The target is a pullulanase from Bacillales, possibly just one domain of the enzyme. Its site combines a stretch of loop with the face of the neighbouring strands, and the binder is a nanobody.

Target sequence: MLAISSYTVEQIRDPFGIIAGNRYEFMINLEIPEEDELYSENGVSVRAVVKEADGEVSIVTYDVMETTTQRILEFDLEDDEEEELAAFCKEHLPEG

Starting nanobody: EVQLVESGGGLVQAGGSLRLSCVASGITMYYSFNAWYRQPPGNERDWVATIFIDDTKDADSVKGRFTVSRDNAKNTLYLQMNSLEPEDTATYYCWDHKNEIWGQGTLVTVSS

In silico complex, binder last:
Amino acid sequence: MLAISSYTVEQIRDPFGIIAGNRYEFMINLEIPEEDELYSENGVSVRAVVKEADGEVSIVTYDVMETTTQRILEFDLEDDEEEELAAFCKEHLPEG
Amino acid sequence: EVQLVESGGGLVQAGGSLRLSCVASGITMYYSFNAWYRQPPGNERDWVATIFIDDTKDADSVKGRFTVSRDNAKNTLYLQMNSLEPEDTATYYCWDHKNEIWGQGTLVTVSS
């Protein structure tokens, strides 16, 4: 279960016309318990690019990083966490 | 210092292959649209191919012969050029859209 504290989202503009559907970049801040192996006193964020087409949303790529330093953490989200991330992004897309 | 540096150009006979590289420093290419352009002698700079994460698109003139790719660990953009033709002769430039910067170019000459 991802505990999300805050987020930002921005639509990615495609100047070349190469992507199908819409792309959005999320920066999502997480609440991580101190006992968790992912814990960082600098905070933890997920930077994700998602695609949206016909109401379907999927994760294209993501990085887990420290919030204040933006240092990439070499952690992979579990499959259920990726599904949770995709669902969160789908519900929080800009209305246009 | 922020820059893109192309390499891999040279003289090659028609039908041959070359692989161009573009190494970025001072910026990260991964979350940007990165493109190859080329400028034939005496002509304007033309778009060749673009990559964004896993999505690519090629100009019709190079479709099926050129492949754009990226190695994020090396912060390097590539252009694999196969079945080269004399009309592919040009200076090839690397472009990073997010930071709006060009490389210095690498010359490719295809002889018949």

Residues are numbered sequentially along each chain, without an antibody numbering scheme. The target's loop contributes I12 through I19, and its strands contribute R23, E25, R47, V49 and V60 through D63. All structures here are computed, and every outcome is a model's assessment of the interface rather than a measurement. Each variant is built on and compared with the incumbent, the best design so far.

## H97D

Is H97D predicted to be a favourable change for binding the target? It is neutral, neither favourable nor harmful.

The binder's H97, in CDR3, rests against target P15, whereas the aspartate touches neighbouring F16. One loop contact replaces another, which may explain the tie. The starting design remains the incumbent.

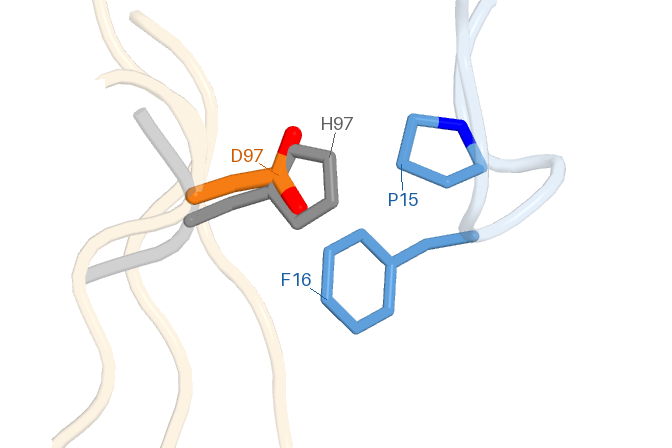
H97D beside target P15 and F16, with the old side chain gray, the new one orange and target residues blue. Throughout, dashed lines are the polar contacts of just the one model drawn; the text goes by what most predictions agree on, which may be fewer bonds.

## F33Y

Is the F33Y variant expected to hold onto the target as well as before? No, it holds on far less well.

The binder's F33, in CDR1, nestles among target I12, D14, P15, F16 and I18. With tyrosine, the model cannot place the binder reliably. The swap adds only a hydroxyl, so this largely hydrophobic niche may lack room or a partner for it.

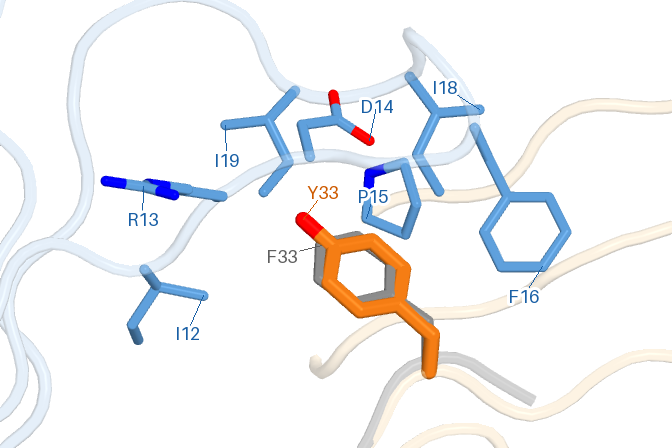
F33Y with target I12, D14, P15, F16 and I18.

## Y30F

Up, down or flat: where does Y30F send predicted binding? Flat.

The binder's Y30, in CDR1, leans on target T61 and hydrogen-bonds to it. Phenylalanine keeps the contact without the bond, suggesting that this hydroxyl contributes little. The incumbent stays.

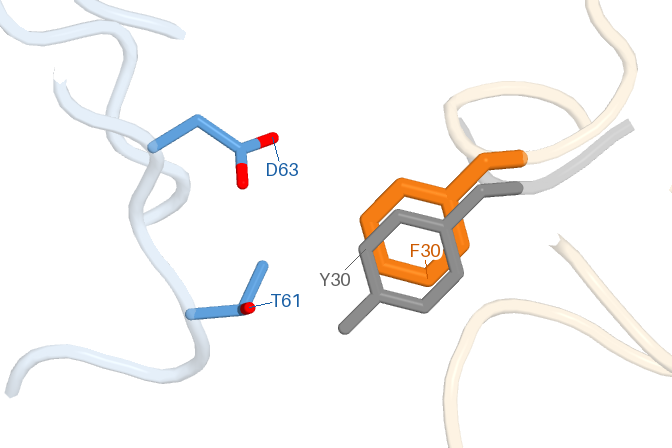
Y30F near target T61 and D63.

## Y31F and F52W

Were the binder to carry Y31F and F52W, how would it fare against the incumbent? Worse, the model predicts.

In CDR1, the binder's Y31 lies against target R47, V49 and D63 and hydrogen-bonds to D63. Phenylalanine loses that bond and touches R47, V49 and T61. In CDR2, the binder's F52 meets target I12, while the larger tryptophan also reaches I19, R23 and V49. The wider reach does not rescue the pair, and either swap could be responsible.

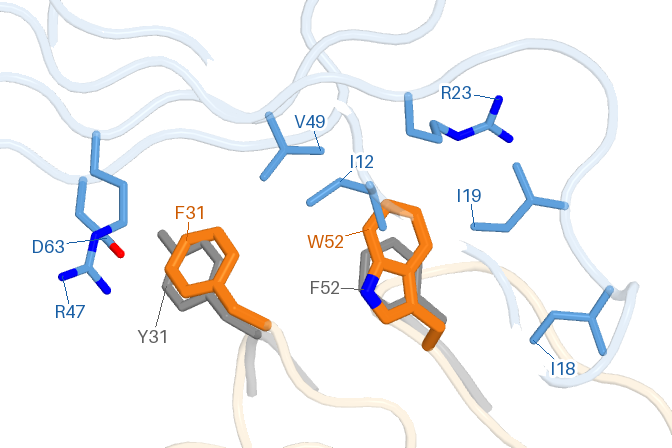
Y31F and F52W with target I12, I19, R23, R47, V49 and D63.

## T50L and D55V

Does the variant with T50L and D55V gain or lose predicted affinity? It loses affinity.

Both swaps are in CDR2. The binder's T50 touches target F16, and leucine adds I18. The binder's D55 contacts target I18 and I19 and forms a salt bridge with R23, but uncharged valine keeps only I18.

Elsewhere, binder A35 and W47 lose target F16, and binder F33 trades target I12 for I19. The lost charge pair and the disturbed fit around the loop are both plausible costs.

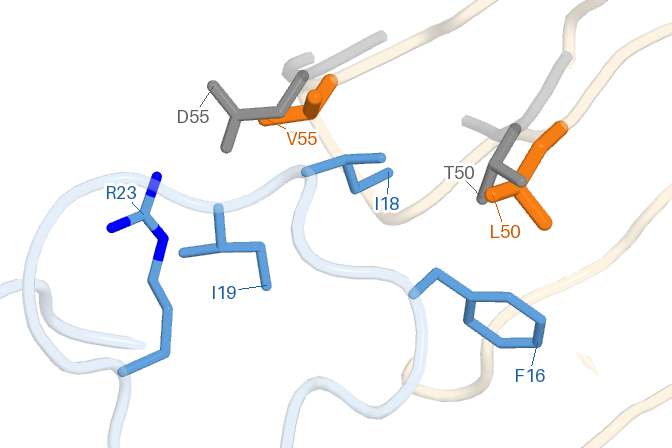
D55V and T50L with target F16, I18, I19 and R23.

## F52L

The F52L variant is a better predicted binder than the incumbent: agree or disagree? Disagree; it comes out worse.

Leucine touches target I19 in place of I12, and binder Y30 loses its hydrogen bond to target T61. Although still hydrophobic, leucine may be too short or the wrong shape to replace the ring against I12.

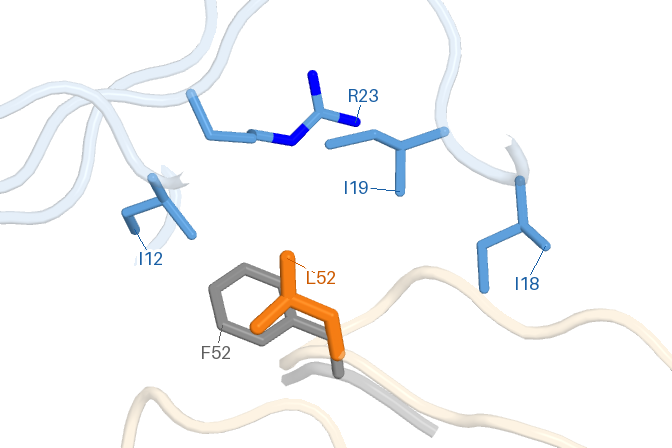
F52L among target I12, I18, I19 and R23.

## Y31N and F33L

Are Y31N and F33L together predicted to favour binding? No, they are strongly unfavourable.

The pair removes the CDR1 ring lying over target R47 and V49 and the one seated in the target's loop. No reliable arrangement of the complex emerges. Smaller side chains may leave both surfaces poorly covered, but their separate effects are unknown.

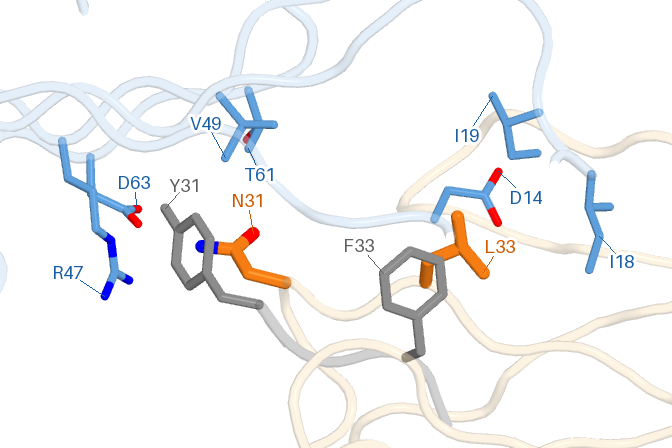
F33L and Y31N with target D14, I18, R47, V49 and D63.

## Y30Q

Does the Y30Q variant still hold onto the target as well in the model? Yes, and even better.

Glutamine gives up the tyrosine's contacts with target T61 and hydrogen-bonds to D63 instead. A flexible amide is a natural partner for a carboxylate. Since Y30F makes little difference, the new bond is a likelier cause than removal of the old one. Y30Q is carried forward as the incumbent.

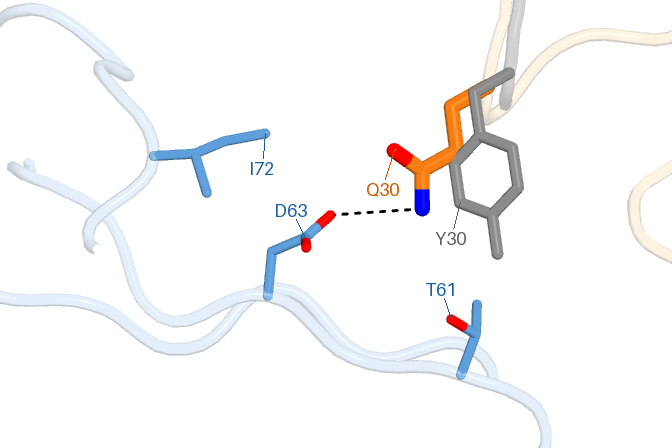
Y30Q near target T61, D63 and I72.

## Y31F

Does predicted binding go up, go down or stay flat with Y31F alone? Down.

Phenylalanine still lies against target R47 and V49, and it touches T61 and D63, but it cannot make the tyrosine's hydrogen bond to D63. The hydroxyl therefore appears to matter at binder position 31, and its loss may also contribute to the earlier result with F52W.

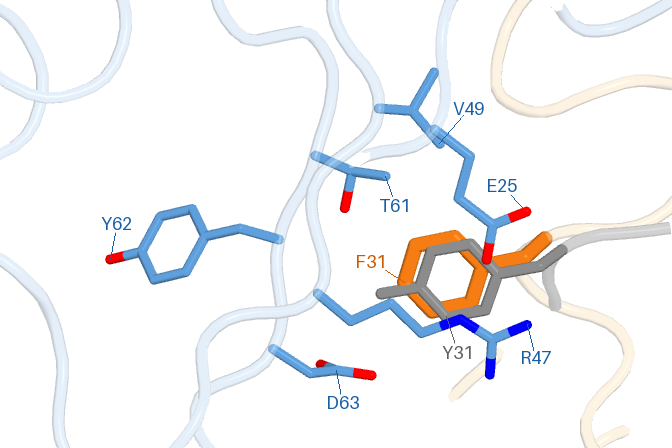
Y31F with target R47, V49, T61 and D63.

## T50L

Were the binder to carry T50L by itself, how would it be expected to fare? Far worse than the incumbent.

In this background, threonine and leucine both touch target F16 and I18. The difference lies nearby: binder A35 and W47 again lose F16, and binder F33 again shifts from target I12 to I19. That rearrangement evidently does not require D55V. The bulkier leucine probably pushes the target's loop out of its seat.

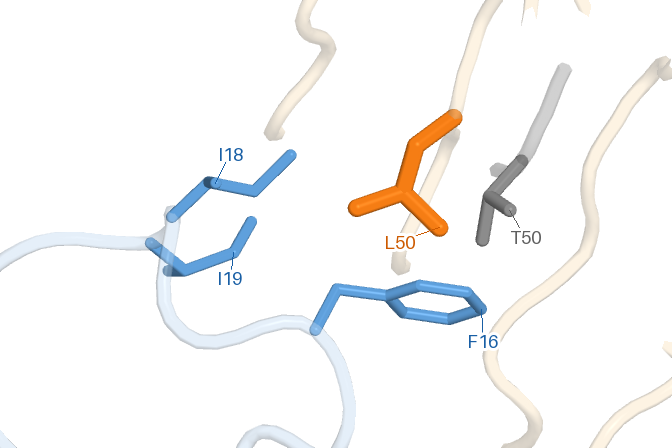
T50L beside target F16, I18 and I19.

## F33H and H97D

Is affinity predicted to rise or fall with F33H and H97D? It falls.

Histidine at binder position 33 hydrogen-bonds to target D14 and keeps F16 and I18, but loses I12 and P15. Aspartate at binder position 97 keeps target F16, drops P15 and forms a salt bridge with R13. Binder F52 gains target I18 and I19, while binder D55 loses I19.

The new polar bonds apparently fail to offset the lost hydrophobic fit. F33H is the likelier cause, since H97D is neutral in the starting design.

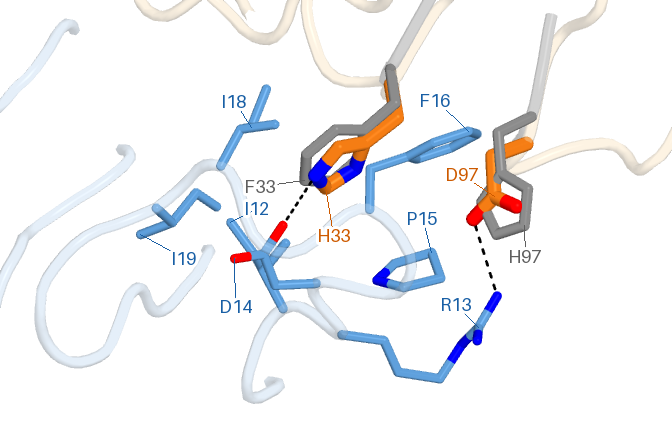
F33H and H97D with target I12, R13, D14, P15, F16 and I18.

## Y31M

Y31M improves on the incumbent's predicted binding: agree or disagree? Disagree; it does worse.

Methionine keeps target R47 and V49 and reaches T61 and Y62, but has no hydrogen bond to D63. As with phenylalanine, nonpolar contact seems an incomplete substitute for what tyrosine offers.

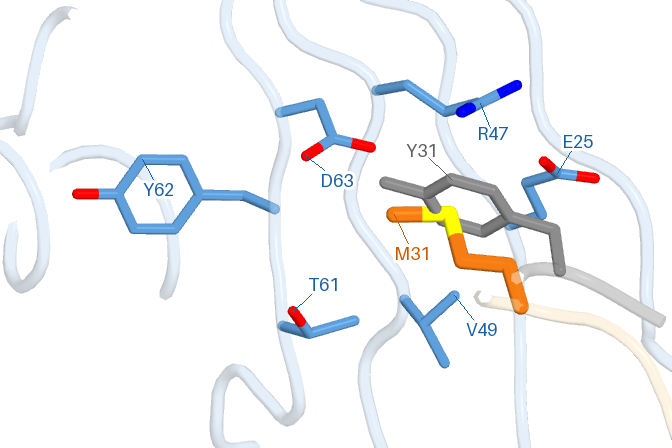
Y31M with target R47, V49, T61, Y62 and D63.

## F52I

Does the model regard F52I as favourable for binding? No, it is very unfavourable.

The ring that meets target I12 gives way to a shorter side chain branched close to the backbone, and the binder's placement becomes uncertain. There are no dependable new contacts to explain this. Taken with F52L, it suggests that shape matters here as well as hydrophobicity.

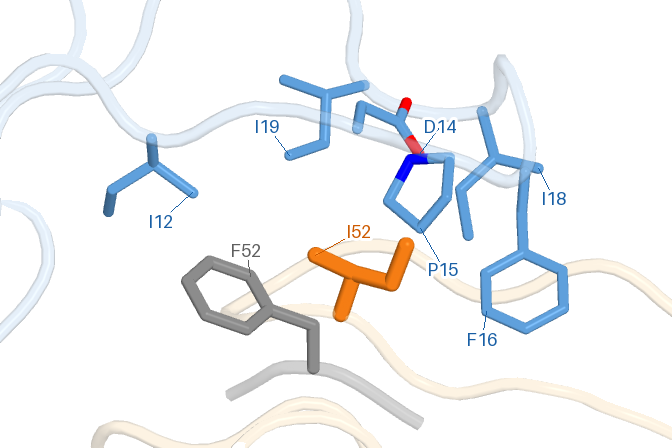
F52I with target I12, P15, F16, I18 and I19.

## H97D with Q30

With binder Q30 in place, is the H97D variant expected to hold on as well as the incumbent? Yes, about as well.

Histidine here touches target P15 and F16, and aspartate keeps only F16. The position seems tolerant of this swap, which strengthens the case against F33H in the earlier pair. The incumbent keeps H97.

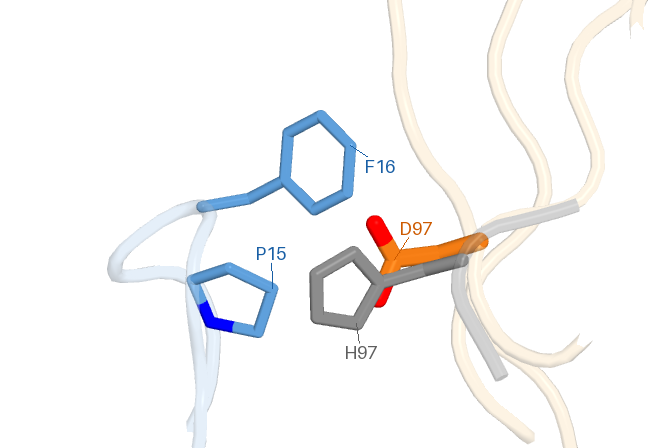
H97D beside target P15 and F16.

## Y31E and I51L

Up, down or flat: what do Y31E and I51L do to predicted binding? Down, by a wide margin.

The binder's I51, in CDR2, only grazes target I18, whereas its Y31 engages R47, V49 and D63. The variant yields no trustworthy model of the complex. Glutamate removes the ring and could repel target D63, but I51L is not tested alone and may share the blame.

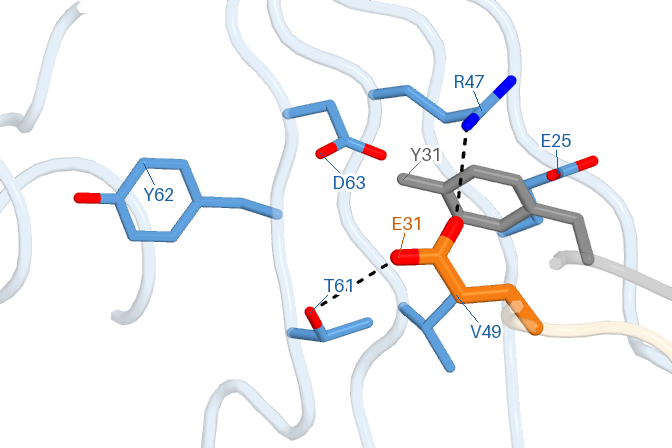
Y31E with target E25, R47, V49 and D63.

## Q30K and K98R

Were the binder to carry Q30K and K98R, how would it compare with the incumbent? Better, by the model's reckoning.

Where glutamine hydrogen-bonds to target D63, the positively charged lysine forms a salt bridge. It also lies along target T61 and hydrogen-bonds to both T61 and the backbone of Y62. Next door, binder Y31 settles against target D63 and gains a hydrogen bond to its backbone.

In CDR3, arginine at binder position 98 behaves like the lysine it replaces, pairing with target E25 while sitting near the like charge of R47. The visible gains cluster around position 30, but neither swap is isolated. Both are carried forward in the new incumbent.

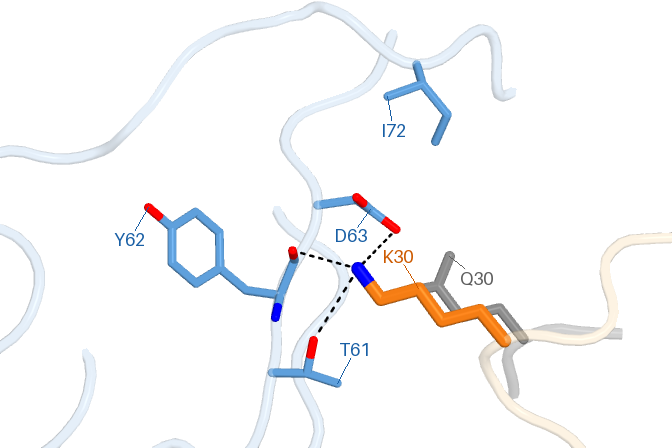
Q30K with target T61, Y62 and D63.

## F33E and I53F

Does the variant with F33E and I53F gain or lose computed affinity? It loses a great deal.

Glutamate at binder position 33 rests only against target F16 and brings a negative charge close to D14. In CDR2, phenylalanine keeps binder I53's contacts with target V49, V60 and T61 and adds I12.

Binder F52 gains target D14 and I18, but binder Y31 loosens against target D63 and binder H97 loses target F16. Repulsion and a poorly filled niche are plausible causes, although I53F cannot be judged separately.

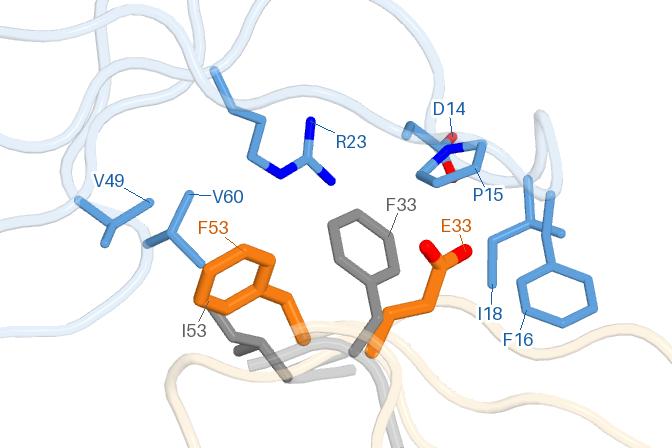
F33E and I53F with target D14, P15, F16, I18, V49 and V60.

## Y31H and D55E

Y31H with D55E makes a better predicted binder than the incumbent: agree or disagree? Disagree; it is far worse.

Histidine keeps target R47, V49 and a hydrogen bond to D63. However, it loses the backbone bonds to R47 and D63, and leans on T61 instead of D63. The longer glutamate retains target I19 and the R23 salt bridge but loses I18. Binder H97 also loses target F16. Keeping the side-chain bonds is apparently not enough, though the cost cannot be divided between the swaps.

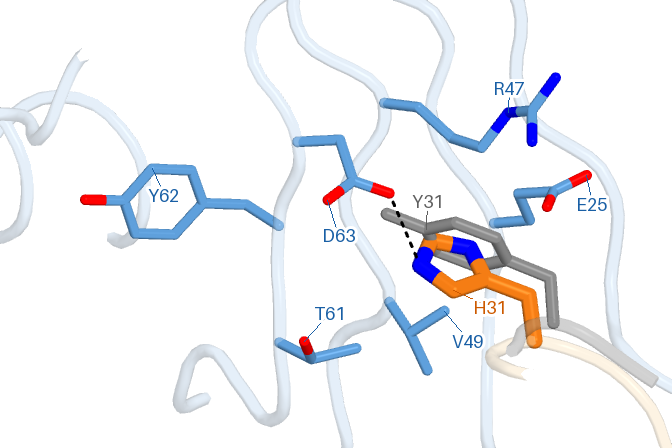
Y31H with target R47, V49, T61 and D63.

## The best design

The final incumbent differs from the start by Y30K, reached through glutamine, and K98R. It is predicted to bind far better than the starting design, and its interface is modelled with confidence.

Final nanobody: EVQLVESGGGLVQAGGSLRLSCVASGITMKYSFNAWYRQPPGNERDWVATIFIDDTKDADSVKGRFTVSRDNAKNTLYLQMNSLEPEDTATYYCWDHRNEIWGQGTLVTVSS

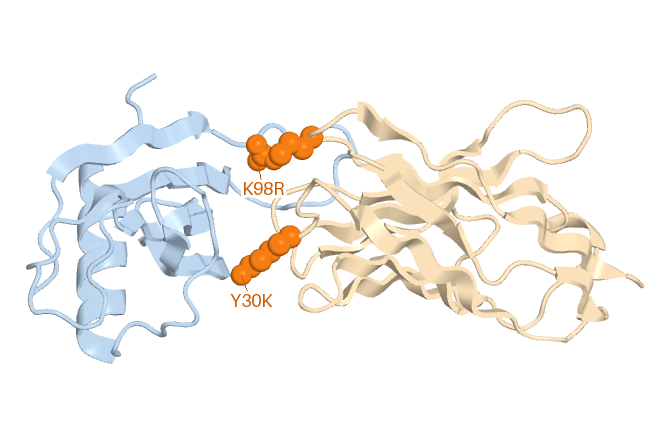
The whole final complex, with the target pale blue, the binder pale orange and side chains that differ from the start as orange spheres.

## What this target wants

At the target's loop, the predictions favour a close hydrophobic fit. Binder F33 fills the niche from I12 to I18, and binder F52 meets I12. A small T50 appears to let binder A35, Y37 and W47 gather around target F16.

On the strands, they favour tyrosine at binder position 31, which both covers target R47 and V49 and hydrogen-bonds to D63. Position 30 does best with a flexible hydrogen-bond donor that reaches D63, with lysine in the best design. That design also keeps binder I53 against target V49 and V60, binder D55 paired with target R23, and binder R98 paired with target E25, although none is tested alone. Binder position 97 accepts histidine or aspartate.

The predictions argue against polar or charged replacements for F33, aliphatic replacements for F52, leucine at position 50 and removal of the Y31 hydroxyl. Extra contacts are no guarantee of better predicted binding when the existing fit is disturbed.